Engineer: The target is a metal-sensitive transcriptional regulator from Lactobacillales. Its helices present hydrocarbon side chains among acidic and basic ones, so how does a binder cover that surface without stranding charges away from water?

The target sequence is: MNFWRIKVVHYNTKMINRLKRADGQVQGILRMMEAEKDCAAVVTQLTAVRSSLDSLIGLIVAENLKTCLLSEEEGQREEKIDEAIKMIVKK

The starting design, a 91-residue minibinder, is: SAAVRREVRNYERELAFLEYLLNQAQEIARAGGGPAGQDGRDAAEFTKEIIRIALPQFQAKLKELREAGKPEYAEDIKTLERLIAKAKRLI

Folding the sequences together gives this model.
């Protein structure tokens, strides 16, 4: 039924390390909630993690687009920009 | 010249998407000096680097179309001139 092939994307060390940092931040927030820390402090930390993840999503998409700009084939270039837009602009 | 029109339209879509990513990164960067703000500034600089790769491609296409001197390229030339001006403002 689903014959779509998802192109494999290689994630660089910087991207992975940002996600690992976000993971540690989420674990810290869980401990704050378990310790019944102030609501404003928890929300502030959650907001910071969300912003870091938004930035990481942007970097992943931008790296894909950079590959597009260096591509010689116009058909693949158009497809790549369509994919990039779909990843960022939710349906 | 449908091929030229399509190529120039793709450049337009690419720059619009890069501008979107840059604006998002700059909003995140305004979060201040914390890690999330720095992530935003790093993303903004990376996005600008991609625009710097795109700019000479726009300039080369504009030169090509101007040298060809065909009246059917008039709208594509106007589009490229606008893209070049915008790219220069963004970086």
């Amino acid at each position: 039924m689903n014959f779509w092939r998802i192109k494999v994307v290689h994630y660089n060390t910087k991207m992975i390390n940002r996600l690992k940092r976000a993971d540690g931040q989420v674990q810290g927030i869980l401990r704050m909630m378990e310790a019944e820390k102030d609501c404003a402090a928890v929300v502030t930390q959650l907001t910071a993690v969300r912003s870091s993840l938004d930035s990481l999503i942007g970097l992943i998409v931008a790296e894909n687009l950079k590959t597009c700009l260096l591509s010689e084939e116009e058909g693949q270039r158009e497809e790549k920009i369509d994919e990039a837009i779909k990843m960022i602009v939710k349906k | 010249s449908a091929a030229v029109r399509r190529e120039v339209r793709n450049y337009e879509r690419e720059l619009a998407f890069l501008e979107y990513l840059l604006n998002q990164a700059q909003e995140i960067a305004r979060a201040g000096g914390g890690p999330a703000g720095q992530d935003g500034r790093d993303a903004a600089e990376f996005t600008k680097e991609i625009i710097r790769i795109a700019l000479p491609q726009f300039q080369a296409k504009l030169k090509e179309l101007r040298e060809a001197g065909k009246p059917e390229y008039a709208e594509d030339i106007k589009t490229l001139e606008r893209l070049i001006a915008k790219a220069k403002r963004l970086i």

Analyst: We can compare each variant with the current lead, beginning with that design. All the structures and effects on binding here are computed predictions, and none is a laboratory measurement.

Engineer: The first trial is Q24Y/A36L/I50R. Binder Q24 grazes target D54, binder A36 brushes target A48, S51 and S52, and binder I50 rests against target A62, K66 and L69. Would you expect these changes to destabilise the complex?

Analyst: Yes, the predicted loss is large, and no reliable pose emerges. Arginine may bring charge into a spot suited to hydrocarbon, but any of the three changes could be responsible.

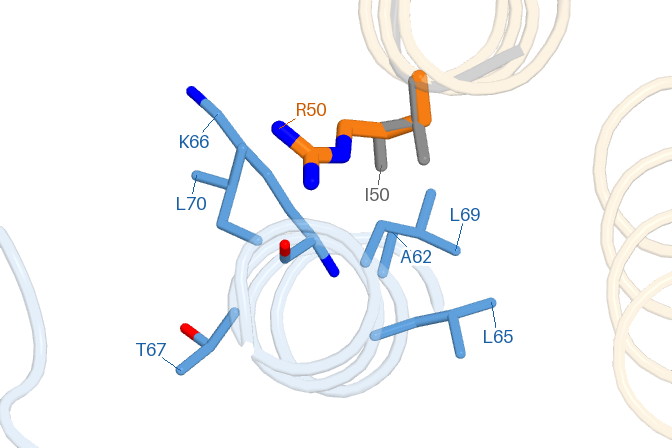
Binder I50R, laid onto the earlier design's pose near target A62, K66 and L69, with the old side chain gray, the new one orange and target residues blue. Each close-up shows one of several predicted models, with close polar atoms joined by dashes; some don't hold up in repeat predictions, and the text doesn't count them.

Engineer: Binder E14, on helix 1, lies against target I81 and R77 and forms a salt bridge with the latter. Describe how the E14D variant binds compared with the current lead.

Analyst: It is predicted to bind more weakly, and its placement is uncertain. Aspartate keeps the charge but is a methylene shorter, so it probably offers less hydrocarbon to target I81.

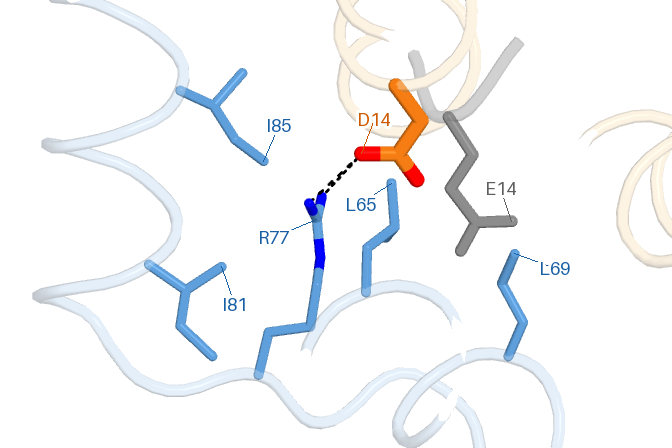
Binder E14D with target L65, L69, R77 and I81.

Engineer: Binder N10, a turn earlier, touches target E78. Should I expect N10K to boost binding?

Analyst: No, expect a decline. Lysine beside a glutamate sounds attractive, but target R77 is also nearby and might repel it. Without a dependable pose, that remains a guess.

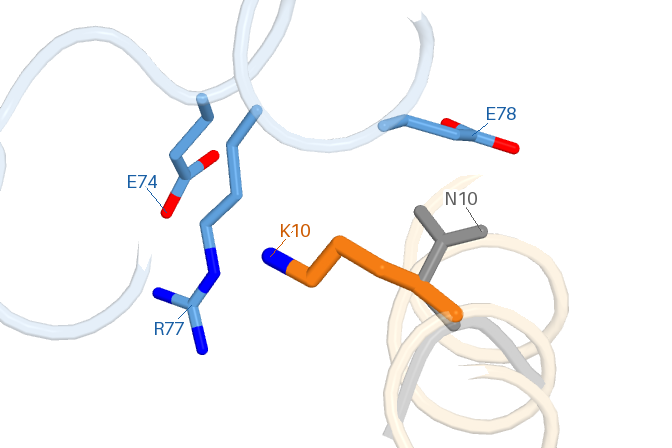
Binder N10K with target E74, R77 and E78.

Engineer: Binder I28, late in helix 1, sits against target D54 and S55. Following I28Q, how does the binder compare with the current lead?

Analyst: It is predicted to bind comparably. Glutamine makes a hydrogen bond to target S55, while binder D39 loses its hydrogen bonds to target S52 and S55. Gain and loss may cancel, and the change is not kept.

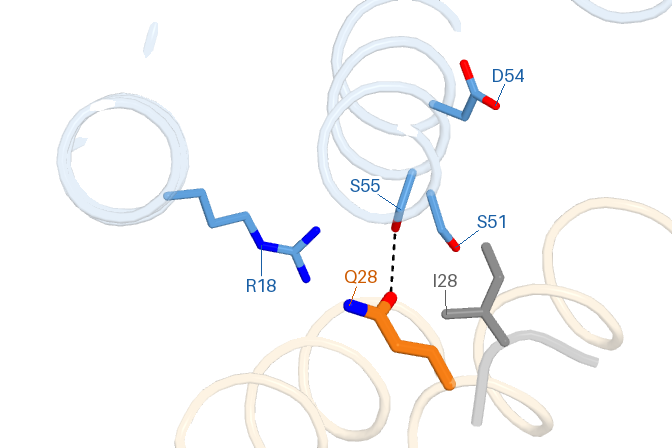
Binder I28Q with target R18, S51, D54 and S55.

Engineer: Binder Y20, on helix 1, leans on target I88. Does Y20M leave binding intact?

Analyst: Yes, predicted binding is essentially untouched. Methionine reaches target I88 and V89, though binder I50 loses contact with target L69. Either a ring or a flexible nonpolar chain seems able to cover this spot. The current lead keeps tyrosine.

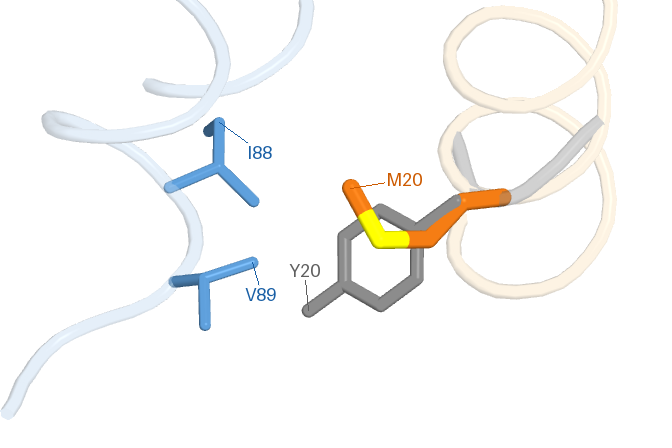
Binder Y20M with target I88 and V89.

Engineer: Binder D39, on helix 2, forms salt bridges with target R18 and R21, a hydrogen bond to target S52 and a backbone hydrogen bond with target S55. Would you expect D39Y to destabilise the complex?

Analyst: Yes, the complex is likely destabilised severely, with no trustworthy arrangement predicted. A compact carboxylate can pair with both arginines, whereas tyrosine removes the charge and probably crowds the site.

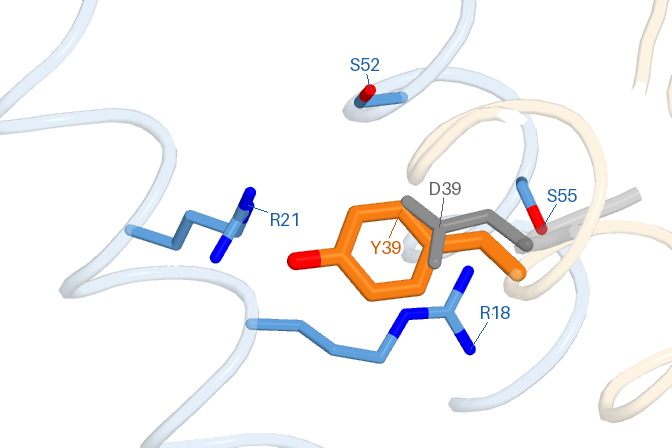
Binder D39Y with target R18, R21, S52 and S55.

Engineer: Binder L21, on helix 1, contacts target A62. How does the L21E variant bind compared with the current lead?

Analyst: Its computed binding is weaker, and its position on the target is unresolved. Alanine's methyl group offers a carboxylate no partner, so the likely cost is taking a charge out of water without compensation.

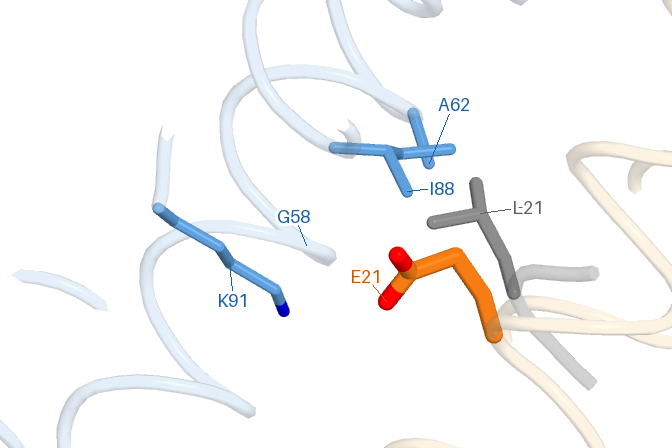
Binder L21E with target G58, A62, I88 and K91.

Engineer: Binder R13, also on helix 1, forms a salt bridge with target D82. Should I expect R13Y to boost binding?

Analyst: No, expect a steep decline. The new contacts cannot be assigned with confidence, but tyrosine cannot supply the positive charge that pairs with that aspartate, which may explain the loss.

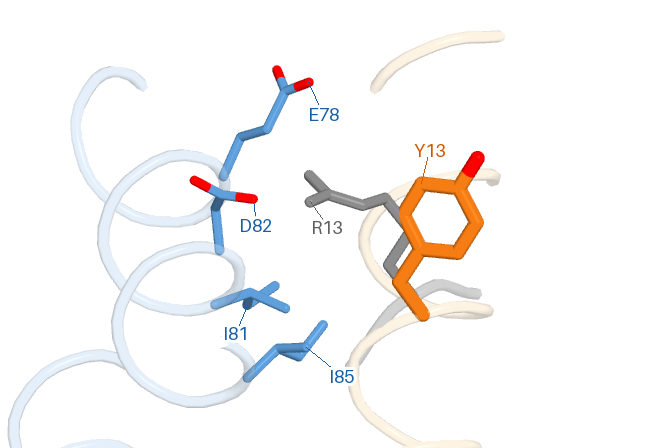
Binder R13Y with target E78, I81, D82 and I85.

Engineer: R13L replaces the same partner of target D82 with a smaller, nonpolar residue. How does that binder compare with the current lead?

Analyst: It is predicted to bind far worse, again without a settled pose. Both an aromatic and an aliphatic replacement fare badly, suggesting that hydrophobic surface cannot substitute for arginine's charge and reach here.

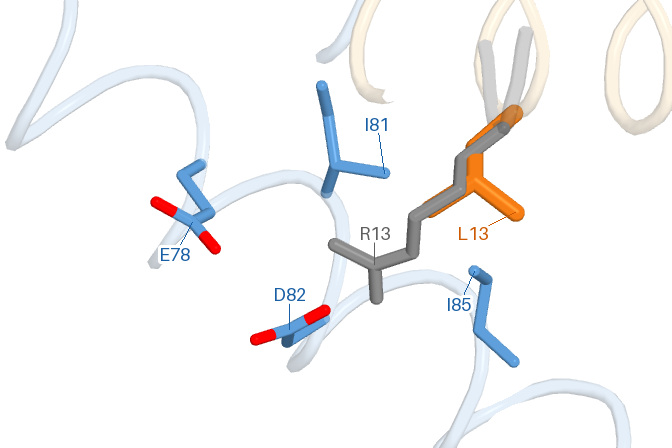
Binder R13L with target E78, I81, D82 and I85.

Engineer: Back at binder I28, which rests on target D54 and S55, does I28E leave binding intact?

Analyst: Yes, and predicted binding improves, making this the current lead. Glutamate forms a salt bridge with target R18, which neutral glutamine cannot do, so charge may be the advantage. Packing also shifts: binder F17 trades target I85 for A62, binder L21 trades target A62 for G58, binder D42 meets target K14, and binder L18 leaves target L65. The bridge may therefore be only part of the reason.

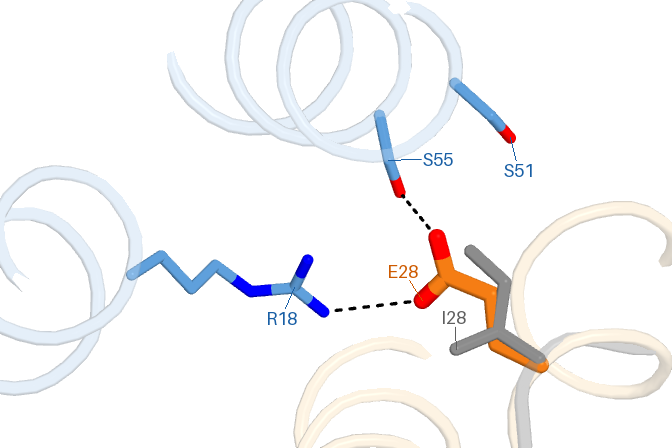
Binder I28E with target R18, S51 and S55, the old binder laid onto the new pose.

Engineer: Binder G32, in the loop between helices 1 and 2, has no consistent contact with the target. Would you expect G32H to destabilise the complex?

Analyst: Yes, this complex is likely destabilised. Histidine finds no lasting partner either. Elsewhere, binder N10 gains a hydrogen bond to target E74 and binder D39 a salt bridge with target R18, while binder F17 and I53 lose packing against target A62 and L69, respectively. These mixed shifts do not clearly explain the decline.

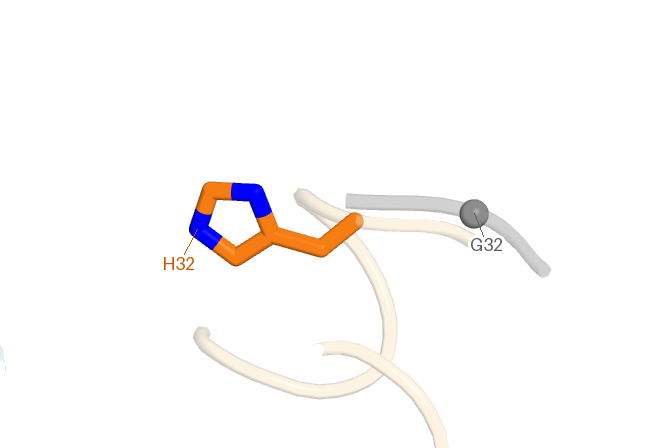
Binder G32H, with no target residue close enough to be drawn.

Engineer: In the current lead, binder L21 lies over target G58. Describe how the L21S variant binds by comparison.

Analyst: It is predicted to bind much more weakly, with no well-defined pose. Glycine leaves a hollow on a helix that leucine can fill, and serine is probably too small and polar to do so. Together with L21E, this points to a need for nonpolar bulk.

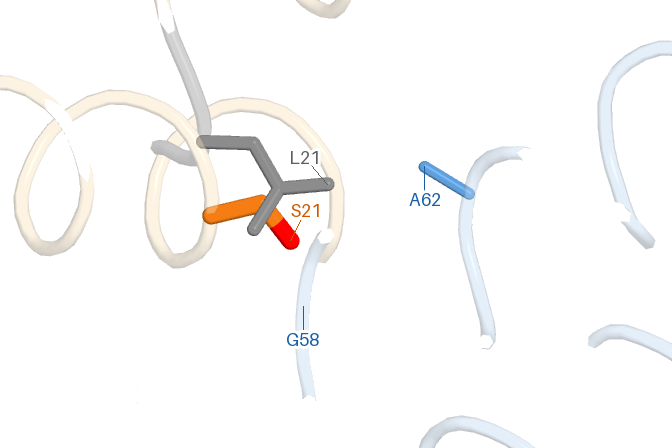
Binder L21S with target G58 and A62.

Engineer: Binder Y11 on helix 1 touches target R77. On helix 2, binder A43 meets target L59, and binder F46 spans target L59, A62 and E63. Should I expect Y11D/A43I/F46L to boost binding?

Analyst: No, expect a large decline. The new aspartate pairs with target R77 but sits near the like charge of target E74. The isoleucine still meets target L59, while the leucine retains only target E63. Lost aromatic coverage and charge repulsion are both plausible causes, though this trial cannot separate the three changes.

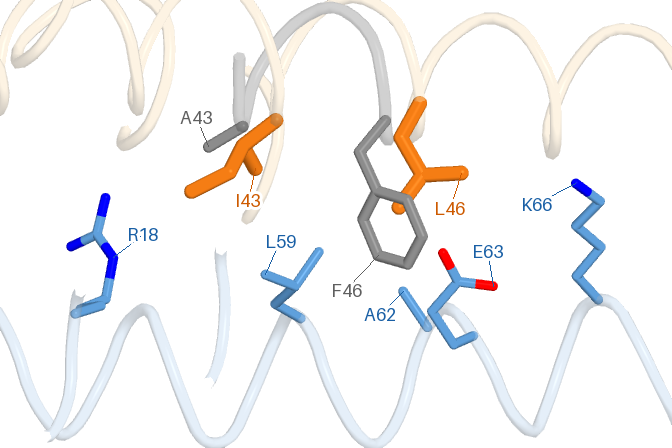
Binder F46L and A43I with target R18, L59, A62, E63 and K66.

Engineer: Binder E14 still contacts target R77 and I81. Binder F17, on helix 1, covers target V61, A62, L65, I81, A84 and I88, and binder I50 touches target A62 and K66. Following E14I/F17I/I50V, how does the binder compare?

Analyst: It is predicted to bind better and becomes the current lead, with I28E retained. Binder I14 nestles against target L69 and I81, binder I17 against target L65, A84, I85 and I88, and binder V50 against target K66. Binder N10, L18 and L21 gain packing on target I81, L65 and V61, respectively.

A better hydrophobic fit may outweigh the losses, which include the salt bridges from binder positions 14 and 28. No single change can take the credit.

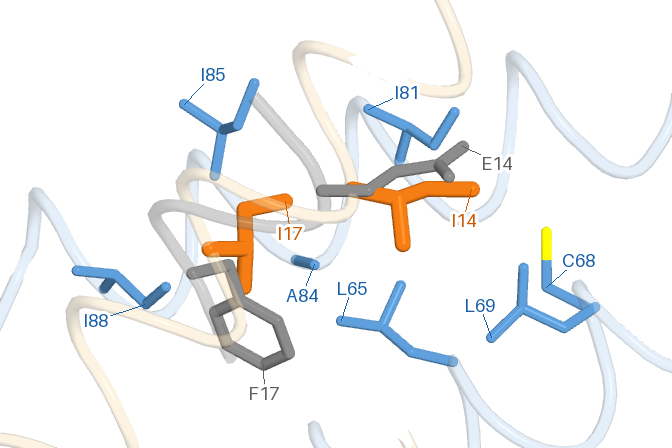
Binder F17I and E14I with target L65, L69, I81, A84, I85 and I88.

Engineer: Binder R6, early in helix 1, lies against target E78 and forms a salt bridge with it. Does R6K leave binding intact?

Analyst: Yes, modelled binding is about the same. Lysine preserves both the packing and the bridge, suggesting that either positive side chain serves. Arginine stays in the current lead.

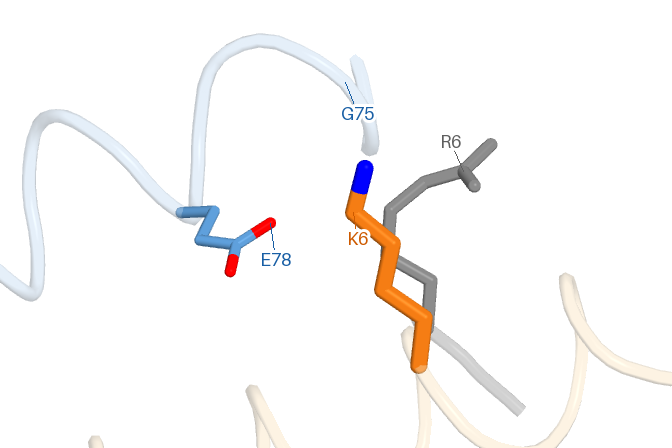
Binder R6K with target G75 and E78.

Engineer: Binder G32 still lacks a steady partner on the target. With E14I/F17I/I50V now in place, would you expect G32H to destabilise the complex?

Analyst: No, the complex is likely stabilised, and this variant becomes the current lead. Histidine now rests on target T47 and S51. Binder A36 gains contact with target A48 and binder D39 a hydrogen bond to target S52, although binder E28 approaches the like charge of target D54. Since the same change hurts in the earlier background, the intervening changes may seat the binder so that its loop can reach the target.

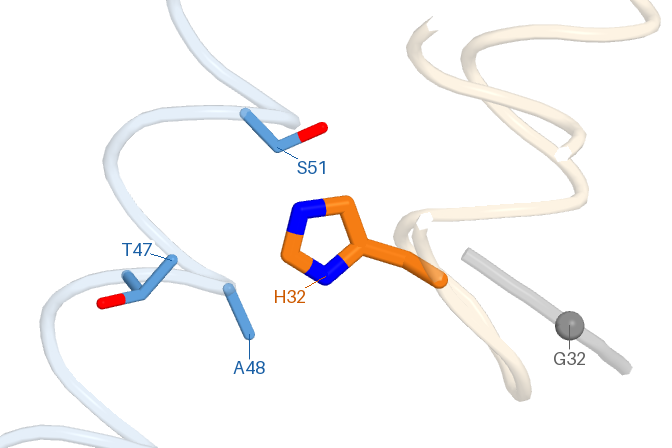
Binder G32H with target T47, A48 and S51, the old binder laid onto the new pose.

Engineer: Binder D39 now bridges target R18 and R21, with a hydrogen bond to target S52 and a backbone hydrogen bond with target R18. Describe how the D39S variant binds compared with the current lead.

Analyst: It is predicted to bind more weakly. Serine hydrogen-bonds to target R18 and keeps the backbone bond, but both salt bridges disappear. Small serine and bulky tyrosine each lose ground, so the negative charge itself probably matters.

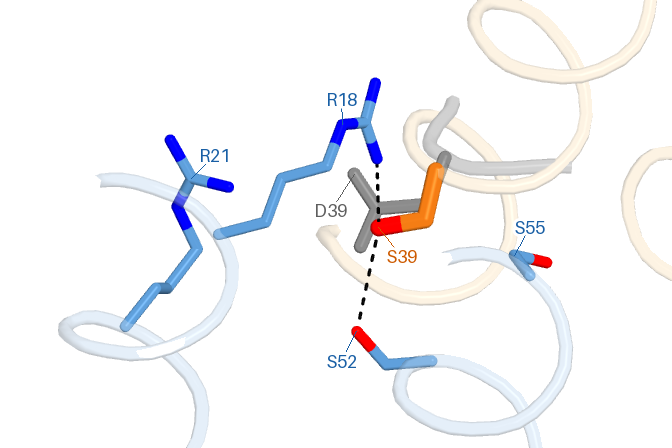
Binder D39S with target R18, R21, S52 and S55.

Engineer: Which design ranks best overall?

Analyst: The one carrying E14I/F17I/I28E/G32H/I50V. It is predicted to bind far better than the start, with a confidently modelled interface.

Its sequence is: SAAVRREVRNYERILAILEYLLNQAQEEARAHGGPAGQDGRDAAEFTKEVIRIALPQFQAKLKELREAGKPEYAEDIKTLERLIAKAKRLI

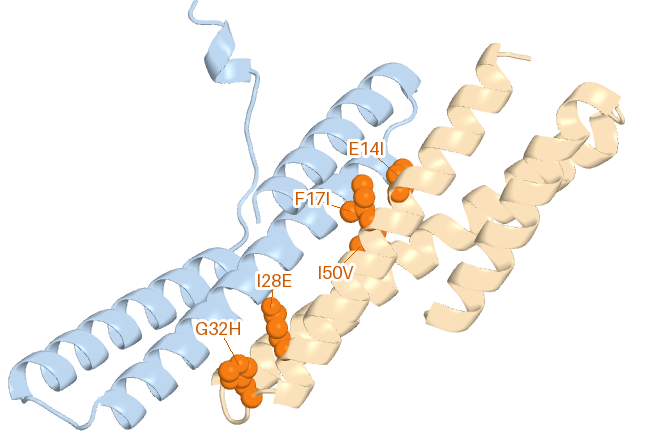
The whole final complex, with the target pale blue, the binder pale orange and the side chains that differ from the start as orange spheres.

Engineer: What does this target want from a binder?

Analyst: The predictions favor a hydrophobic centre flanked by matched charges. Binder I14, I17, L18 and L21 supply aliphatic side chains to the target surface formed by V61, A62, L65, L69, I81, I85 and I88. Binder F46 and V50 extend that cover around target L59, A62 and K66. The preferences for binder I14, I17, F46 and V50 rest on combined changes, so they are less certain individually.

On the flanks, the predictions favor arginine at binder position 13, facing target D82, and aspartate at binder position 39, facing target R18 and R21. Glutamate is favored at binder position 28, though it ends up hydrogen-bonded to target S55 without its earlier salt bridge. Histidine at binder position 32 helps only in the background where it reaches target T47 and S51. Binder position 6 accepts arginine or lysine, and position 20 tyrosine or methionine.

Within the binder, the predictions argue against removing the charge at 13 or 39, putting a polar or acidic residue at 21, and using aspartate at 14 or lysine at 10.